Engineer: The target is regulatory protein RecX: MSFARKPARPRPPLNEPALYDYALKALGRRMRTEAELRRLLYPRVEPGPSGDHLVTTVLARLKEHGYLNDQSFAETYARLRQENEKLGQRAVRQKLAQKGVAAPTINEAVESRYAATDEEALARAHLERKRVRKPENEKETARVLRRLVAAGFSTSVIYKILRQWNVPDESLAALDNLDSSESLDE

The starting design is a 69-residue minibinder: MSREAQRRALRRLLEKVIEEPDFTEDDRAELDQMAEIIELFLASGSFSPESLNRILADALEEFKEEFEQ

Here is the predicted structure of the unmutated complex.
């Protein structure tokens, strides 16, 4: 993994106690994944194998002491994105992967969080929070389609929502199947 | 237009977008999903083929605009 390796202006590399304290302060400001913390620590040590070893040692101690835990991070992250932003699981998986969480950890946290979720209700809540109105034309429909895809909802849910918004009365359409094209036009 | 013909037309449009230099794997997955949704509408008859073509074109244009941002 390539991190920013720019030589810091003349500042001395941190020793182990100082690096550990630096890491603890960073974790106190916000929760972080192991990969995120590694990227923060790497510029503060001597470049090369001895610095790499020091970073690895500090990260291992933080994990041993319970200050660093990607499983807990993933579980909290998924809950907050679902509850506060009404995001679908695909978007959450992608963001966790970008933060360096391992795929098995992502799978466990996201499957657990989304197992009992009514995804259709979540997608509708997402649209309500964004004040998205029923689309009245193809351009608006395309915009809603793009939004729901970007929010991480499944194909079947997106299809269902858009179909229900843009399909005329199906019993009437069944009676007038040859003439119902006017309700599909525009 | 047959479902297969529309699917081929969509893939040709996607191929042009994919050639953009900052196109990512996540971008591809989003386009594939949009194409899948459009195929479901085609199969269901929920929109006319002309409406589906406009929705496709507009969705790809919106994708390109965000992609280029």
């Amino acid at each position: 993994m390539s991190f920013a390796r720019k030589p810091a202006r003349p500042r001395p590399p941190l020793n182990e106690p100082a690096l550990y304290d630096y890491a603890l302060k960073a974790l106190g400001r916000r929760m972080r994944t192991e990969a995120e913390l590694r990227r923060l620590l790497y510029p503060r040590v001597e470049p090369g194998p001895s610095g790499d070893h020091l970073v690895t040692t500090v990260l291992a101690r933080l994990k041993e002491h319970g200050y660093l835990n990607d499983q807990s991070f993933a579980e909290t992250y998924a809950r907050l994105r679902q509850e506060n932003e009404k995001l679908g699981q695909r978007a959450v998986r992608q963001k966790l992967a970008q933060k360096g969480v391992a795929a098995p950890t992502i799978n466990e946290a996201v499957e657990s969080r989304y197992a009992a979720t009514d995804e259709e209700a979540l997608a509708r809540a997402h649209l309500e929070r964004k004040r998205v109105r029923k689309p009245e034309n193809e351009k608006e429909t395309a915009r809603v389609l793009r939004r729901l895809v970007a929010a991480g909802f499944s194909t079947s849910v997106i299809y269902k929502i858009l179909r229900q918004w843009n399909v005329p009365d199906e019993s009437l359409a069944a009676l007038d199947n040859l003439d119902s094209s006017e309700s599909l036009d525009e | 237009m047959s479902r297969e013909a529309q699917r081929r037309a969509l893939r040709r449009l996607l191929e042009k977008v994919i050639e953009e230099p900052d196109f990512t794997e996540d971008d591809r997955a989003e386009l594939d999903q949009m194409a899948e949704i459009i195929e479901l509408f085609l199969a269901s008859g929920s929109f006319s083929p002309e409406s589906l073509n406009r929705i496709l074109a507009d969705a790809l244009e919106e994708f390109k605009e965000e992609f280029e941002q």

Where do they meet?

Analyst: The binder's second and third helices, and the loop between them, lie against a mostly helical face of RecX. The target offers a hydrophobic patch, including L145, V149, I158, Y159 and L162, bordered by charged residues such as R90, E138, K139, R143, R146 and R163. Every structure and every gain, loss or tie described here is estimated by computation, not measured.

Engineer: What happens with A29S and F47W together in the binder?

Analyst: This mutant is expected to be a much weaker binder. In the start, A29 in helix 2 grazes the target's R90, and F47 in the loop rests on N166. The mutant has no reliable placement on RecX, and the effects of the new hydroxyl and the larger ring cannot be separated.

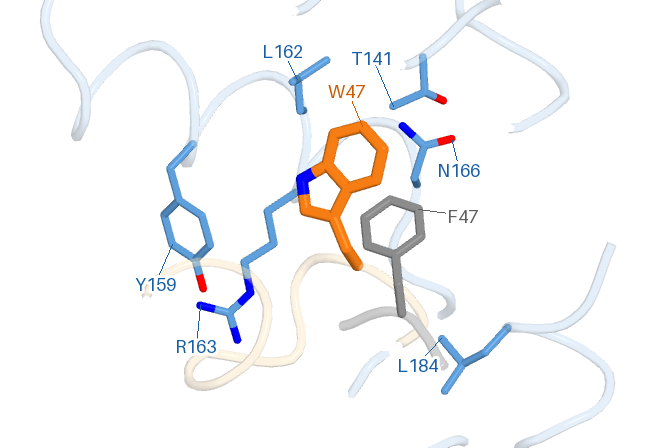
F47W overlaid on the earlier pose near T141, L162 and N166, with the old side chain gray, the new one orange and target residues blue. Throughout, dashed lines are the polar contacts of just the one model drawn; the text counts only contacts that most of the models share.

Engineer: What about Q33A, in helix 2?

Analyst: It is predicted to be severely damaging. Q33 hydrogen-bonds to the target's R90, T155 and the backbone of F153, while lying against V149. Alanine can make none of those bonds, which probably explains why no convincing complex emerges.

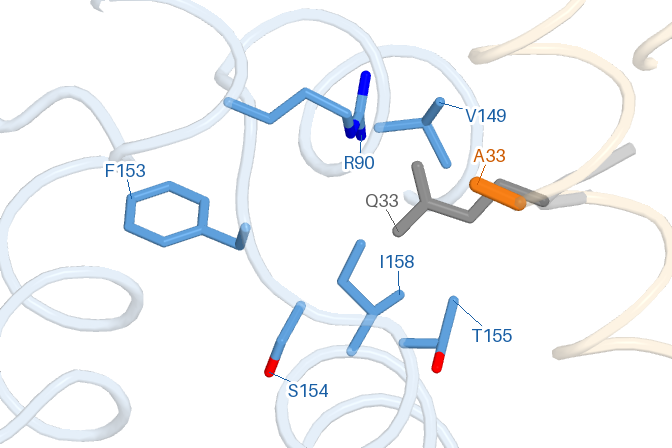
Q33A beside the target's R90, V149, F153 and T155.

Engineer: And D26I with I38L, on the same helix?

Analyst: The pair is predicted to impair binding greatly. D26 sits against the target's Q94, and I38 just reaches L145. One edit replaces a charge with a greasy group and the other shifts a branch point, but with the binding mode now uncertain, neither can be singled out.

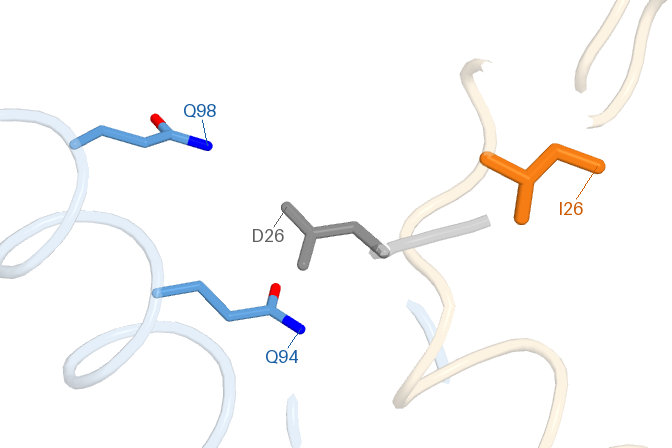
D26I superimposed on the earlier pose, near the target's Q94 and Q98.

Engineer: How does the start respond to I37V and S44E?

Analyst: This mutant is a better predicted binder and becomes the running best. In helix 2, the smaller V37 keeps isoleucine's contacts with the target's L145, T155 and I158. E44 retains serine's hydrogen bond to Y159 and also reaches R163, a plausible partner for an acid. Elsewhere, the binder's M34 gains contact with R146, and its R54 forms a salt bridge with E138. The credit belongs to the edits jointly.

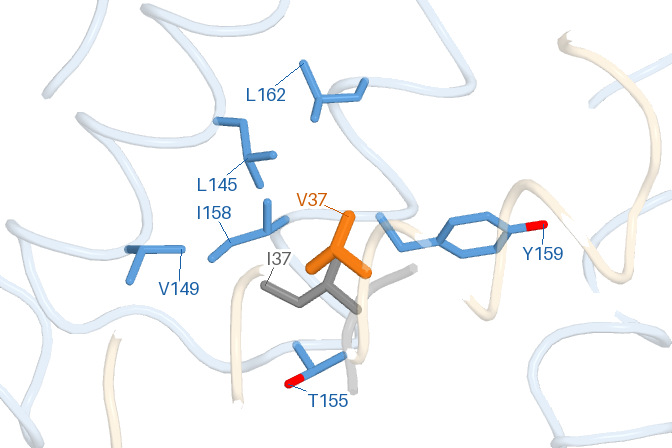
I37V among the target's L145, T155, I158 and Y159.

Engineer: Suppose that glutamate is then changed, with E44I.

Analyst: The result is expected to be a weaker binder than the running best. Isoleucine still touches the target's Y159 and R163, but the hydrogen bond to Y159 is gone. Nonpolar contact alone seems a poor substitute beside a hydroxyl and a positive charge.

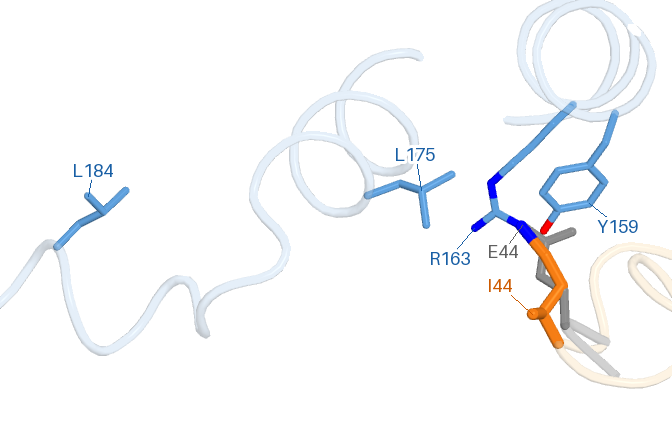
E44I next to the target's Y159 and R163.

Engineer: What do L40I and I55R do?

Analyst: Together they make a far poorer predicted binder. L40 in helix 2 leans on the target's Y159, while I55 in helix 3 fits against E138, T141 and A142. The mutant's position is unresolved. A long, charged arginine may not fit that spot, even with E138 nearby, though L40I could also contribute.

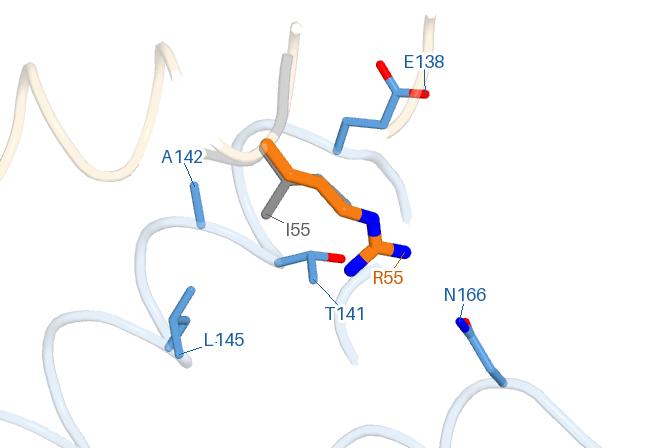
I55R placed on the earlier pose, by the target's E138, T141 and A142.

Engineer: How about Q33E, which keeps nearly the same shape?

Analyst: It is predicted to impair binding severely. In the running best, Q33 bonds to the target's R90 and F153 backbone, and the mutant yields no dependable pose. Glutamate might seem suited to R90, but like alanine it lacks a side-chain hydrogen-bond donor. That suggests the amide itself matters.

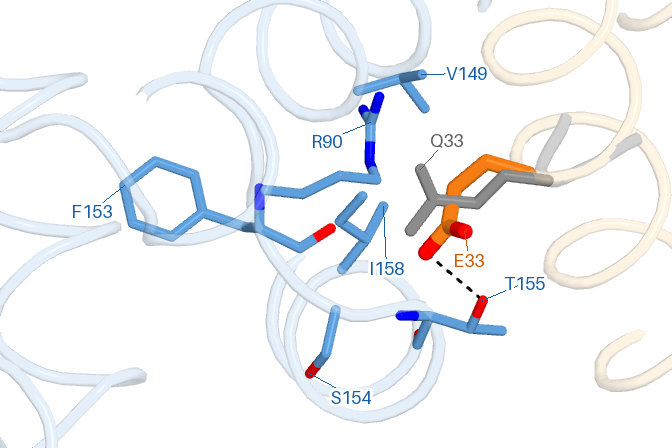
Q33E with the target's R90, V149, F153 and T155 around it.

Engineer: What comes of E36D plus A43Y?

Analyst: The combination is predicted to be damaging. E36 in helix 2 hydrogen-bonds to the target's T155, which the shorter aspartate only brushes. Position 43 makes no lasting target contact as either residue. Lost reach is a reasonable explanation, although the tyrosine's effect is not isolated.

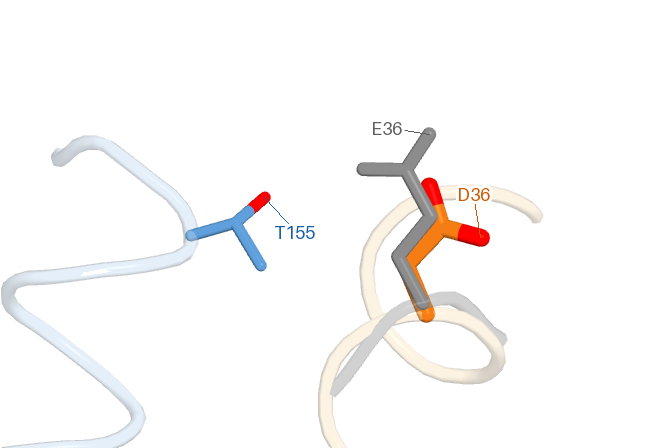
E36D opposite the target's T155.

Engineer: And a hydrophobic residue earlier in that helix, E30L?

Analyst: That gives a poorer predicted binder. Leucine keeps the contact with the target's V149 but cannot form glutamate's salt bridge with R146. The binder's V37 picks up Y159, apparently too little to compensate.

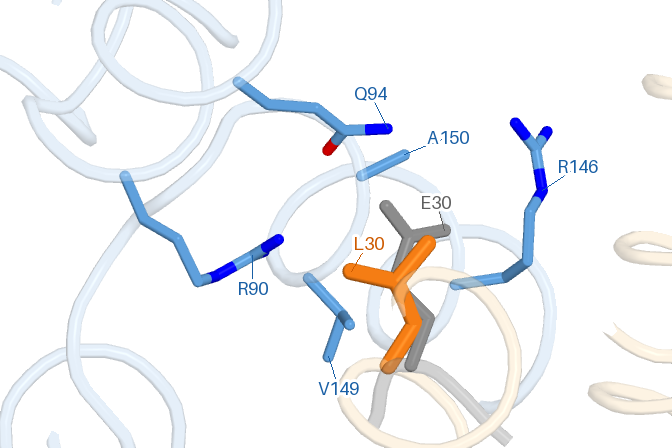
E30L near the target's R146 and V149.

Engineer: What does E44P do?

Analyst: It is expected to make a much weaker binder. Proline cannot reproduce glutamate's hydrogen bond to the target's Y159 or its reach toward R163, and no credible arrangement is found. Lacking a backbone NH, it may also distort the end of helix 2.

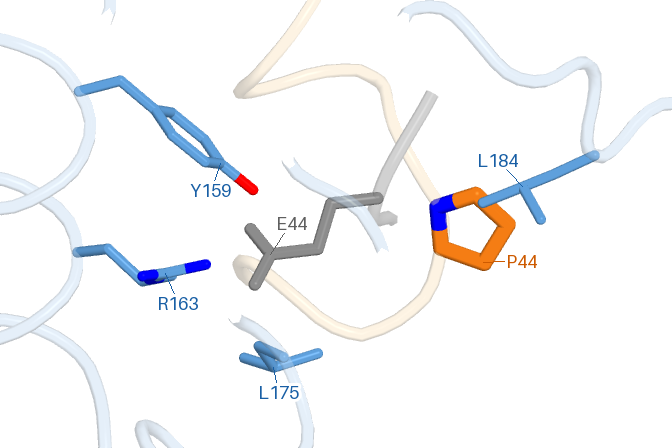
E44P modelled onto the earlier pose, beside the target's Y159 and R163.

Engineer: What about I38T?

Analyst: Binding is predicted to be impaired. In the running best, I38 lies against the target's L145, whereas threonine holds no steady contact with RecX. A smaller, more polar side chain presumably covers this hydrophobic spot less well.

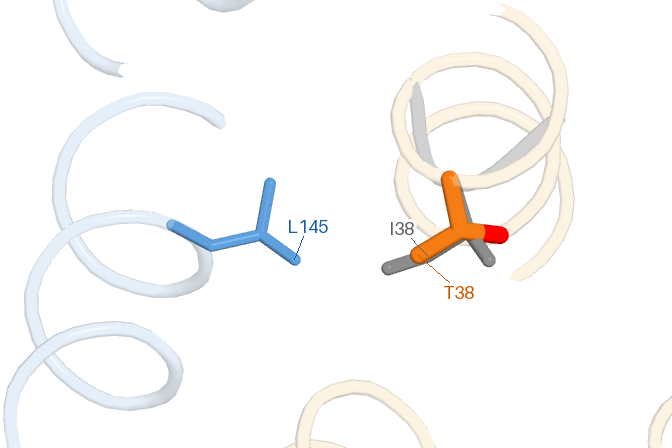
I38T facing the target's L145.

Engineer: And F47K, in the loop?

Analyst: This edit is predicted to be highly damaging. F47 rests on the target's N166, and with lysine the binder finds no well-defined seat. A flexible, charged chain probably cannot replace the ring's broad packing surface.

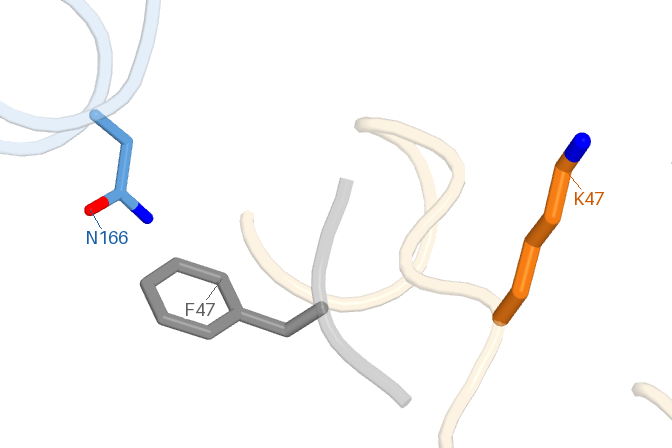
F47K overlaid on the earlier pose at the target's N166.

Engineer: How does E36S fare on its own?

Analyst: It is a much poorer predicted binder. The glutamate that bonds to the target's T155 is removed, and the docking becomes uncertain. Serine, like aspartate, may be too short, though a single hydrogen bond hardly accounts for so large a drop.

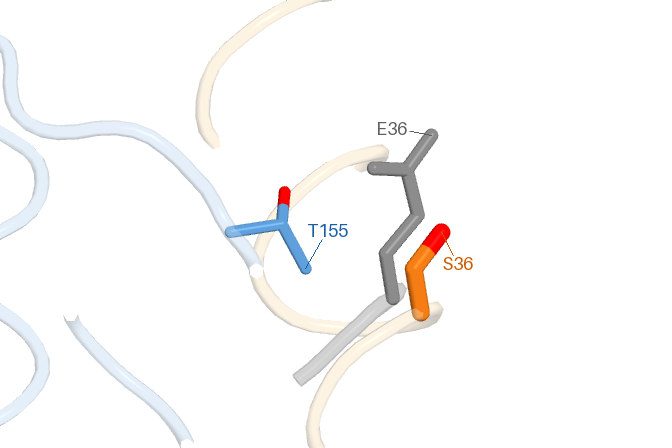
E36S set into the earlier pose, near the target's T155.

Engineer: What follows from R3Q with E44K?

Analyst: The mutant is expected to be a far weaker binder. R3 in helix 1 has no regular target contact, while E44 engages the target's Y159 and R163. Lysine could be repelled by R163, but there is no trustworthy pose to check, and R3Q cannot be cleared.

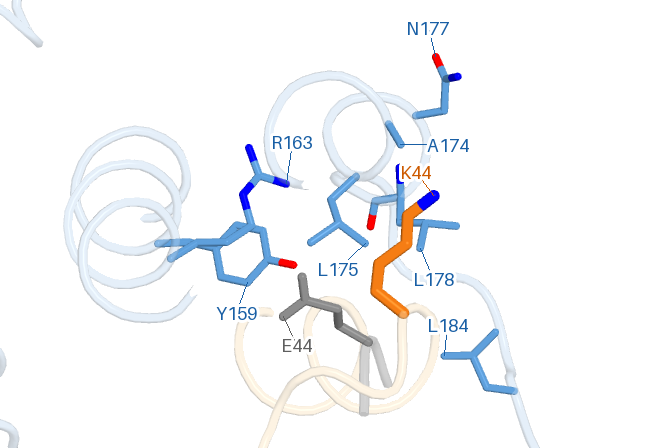
E44K superimposed on the earlier pose, with the target's Y159 and R163.

Engineer: And E44T with A59V?

Analyst: These edits are predicted to impair binding. T44 hydrogen-bonds to the target's Y159 and lies against it, but no longer reaches R163. In helix 3, V59 touches A142 just as alanine does. The binder's V37 gains Y159 and its D58 bonds to the K139 backbone, while its D26 loses Q94. The bond to Y159 may not suffice without R163, although valine could share the blame.

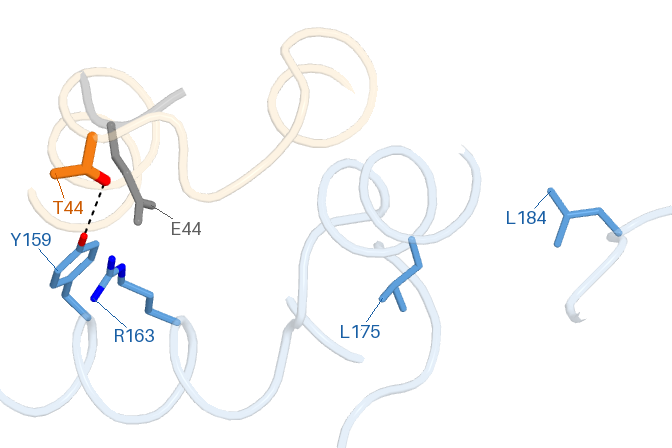
E44T alongside the target's Y159 and R163.

Engineer: What happens when F47W is paired with E68R?

Analyst: This pairing is predicted to be advantageous, and it becomes the running best. W47 lightly touches the target's T141 and N166, where phenylalanine rests on N166 alone. Position 68 in helix 3 stays off the interface. Elsewhere, the binder's V37 gains Y159 and its D58 forms a salt bridge with K139. These contacts do not reveal which edit helps. F47W also appears in the much weaker predicted binder with A29S, so its partner edit or the surrounding sequence seems to matter.

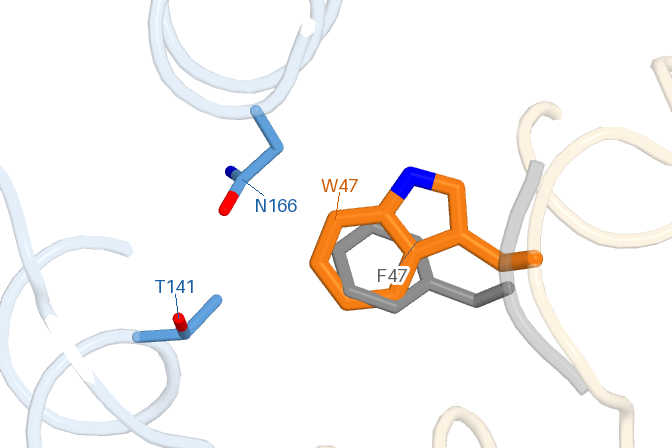
F47W close to the target's T141 and N166.

Engineer: What about S51Y and I55H, both in helix 3?

Analyst: They are predicted to be very damaging. S51 hydrogen-bonds to the target's E138, and I55 nestles against E138, T141 and A142. With rings at both positions, no clear complex forms. Crowding is plausible, and both mutants that replace I55 with a polar residue fare badly, but each carries another edit.

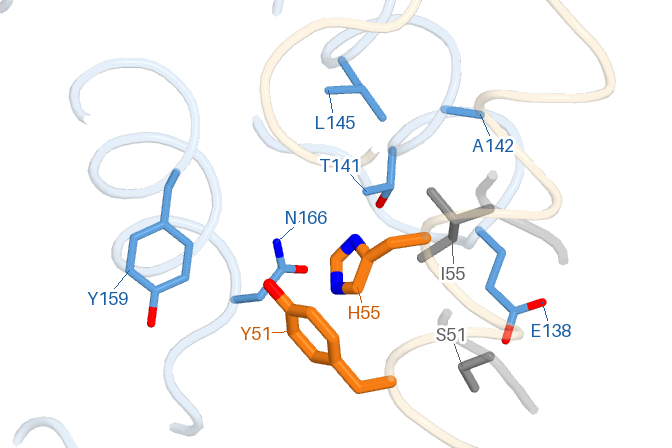
I55H and S51Y laid onto the earlier pose, near the target's E138, T141 and A142.

Engineer: And D58T, further along that helix?

Analyst: It is predicted to improve binding and is carried forward. Aspartate's salt bridge with the target's K139 gives way to threonine packing against K139 and A142. The binder's A59 now touches R146 and its E62 forms a salt bridge there, while its E30 loses that bridge and its F63 loses contact with R146. Threonine's methyl group may suit A142 and the lysine's hydrocarbon stem, though the rearrangement could matter as well.

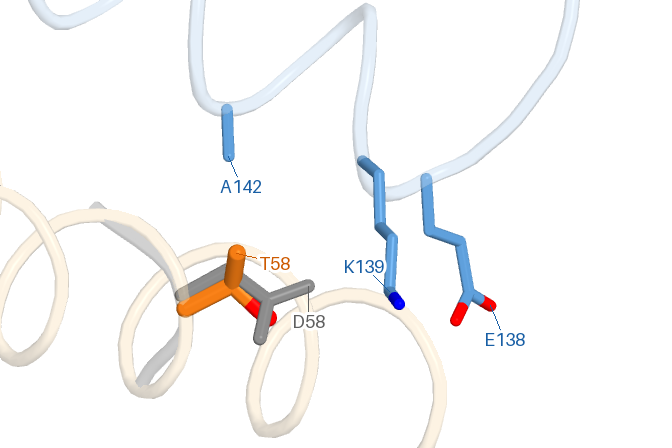
D58T by the target's E138, K139 and A142.

Engineer: Which design comes out best overall?

Analyst: The one carrying I37V, S44E, F47W, D58T and E68R. It is expected to be a much stronger binder than the start, and its interface is modelled with confidence.

Its sequence is: MSREAQRRALRRLLEKVIEEPDFTEDDRAELDQMAEVIELFLAEGSWSPESLNRILATALEEFKEEFRQ

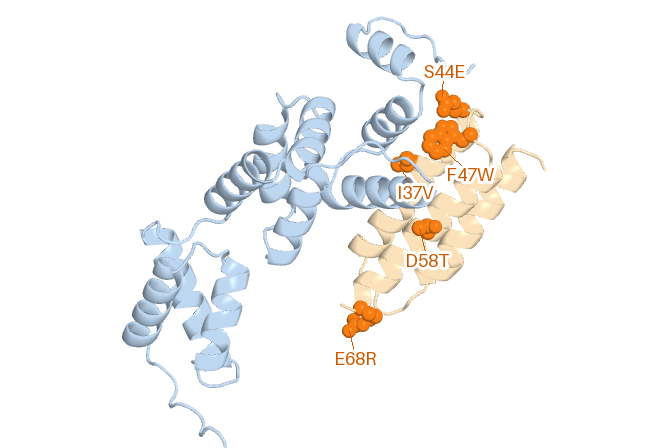
The whole final complex, with the target pale blue, the binder pale orange and side chains that differ from the start as orange spheres.

Engineer: So what does this target want from a binder?

Analyst: The predictions favor a hydrophobic center on helix 2, with the binder's M34, V37, I38, L40 and F41 covering the target's patch from L145 to L162. Around it, they favor polar side chains of the appropriate length: glutamine at 33 for R90, T155 and the F153 backbone, glutamate at 36 for T155, and glutamate at 44, which in the final design bonds to Y159 and forms a salt bridge with R163. Glutamate is also preferred to leucine at 30, although its salt bridge does not persist.

In the loop, they favor an aromatic residue at 47, near the target's N166. On helix 3, the binder's S51 and R54 engage E138, I55 and T58 pack around A142, and E62 and E66 pair with R146, with E62 also reaching R143.

They disfavor alanine or glutamate at 33, shortening 36, threonine at 38, isoleucine or proline at 44, and lysine at 47. With less certainty, because the edits come in pairs, they also argue against a positive charge at 44 and bulky polar replacements at 51 and 55.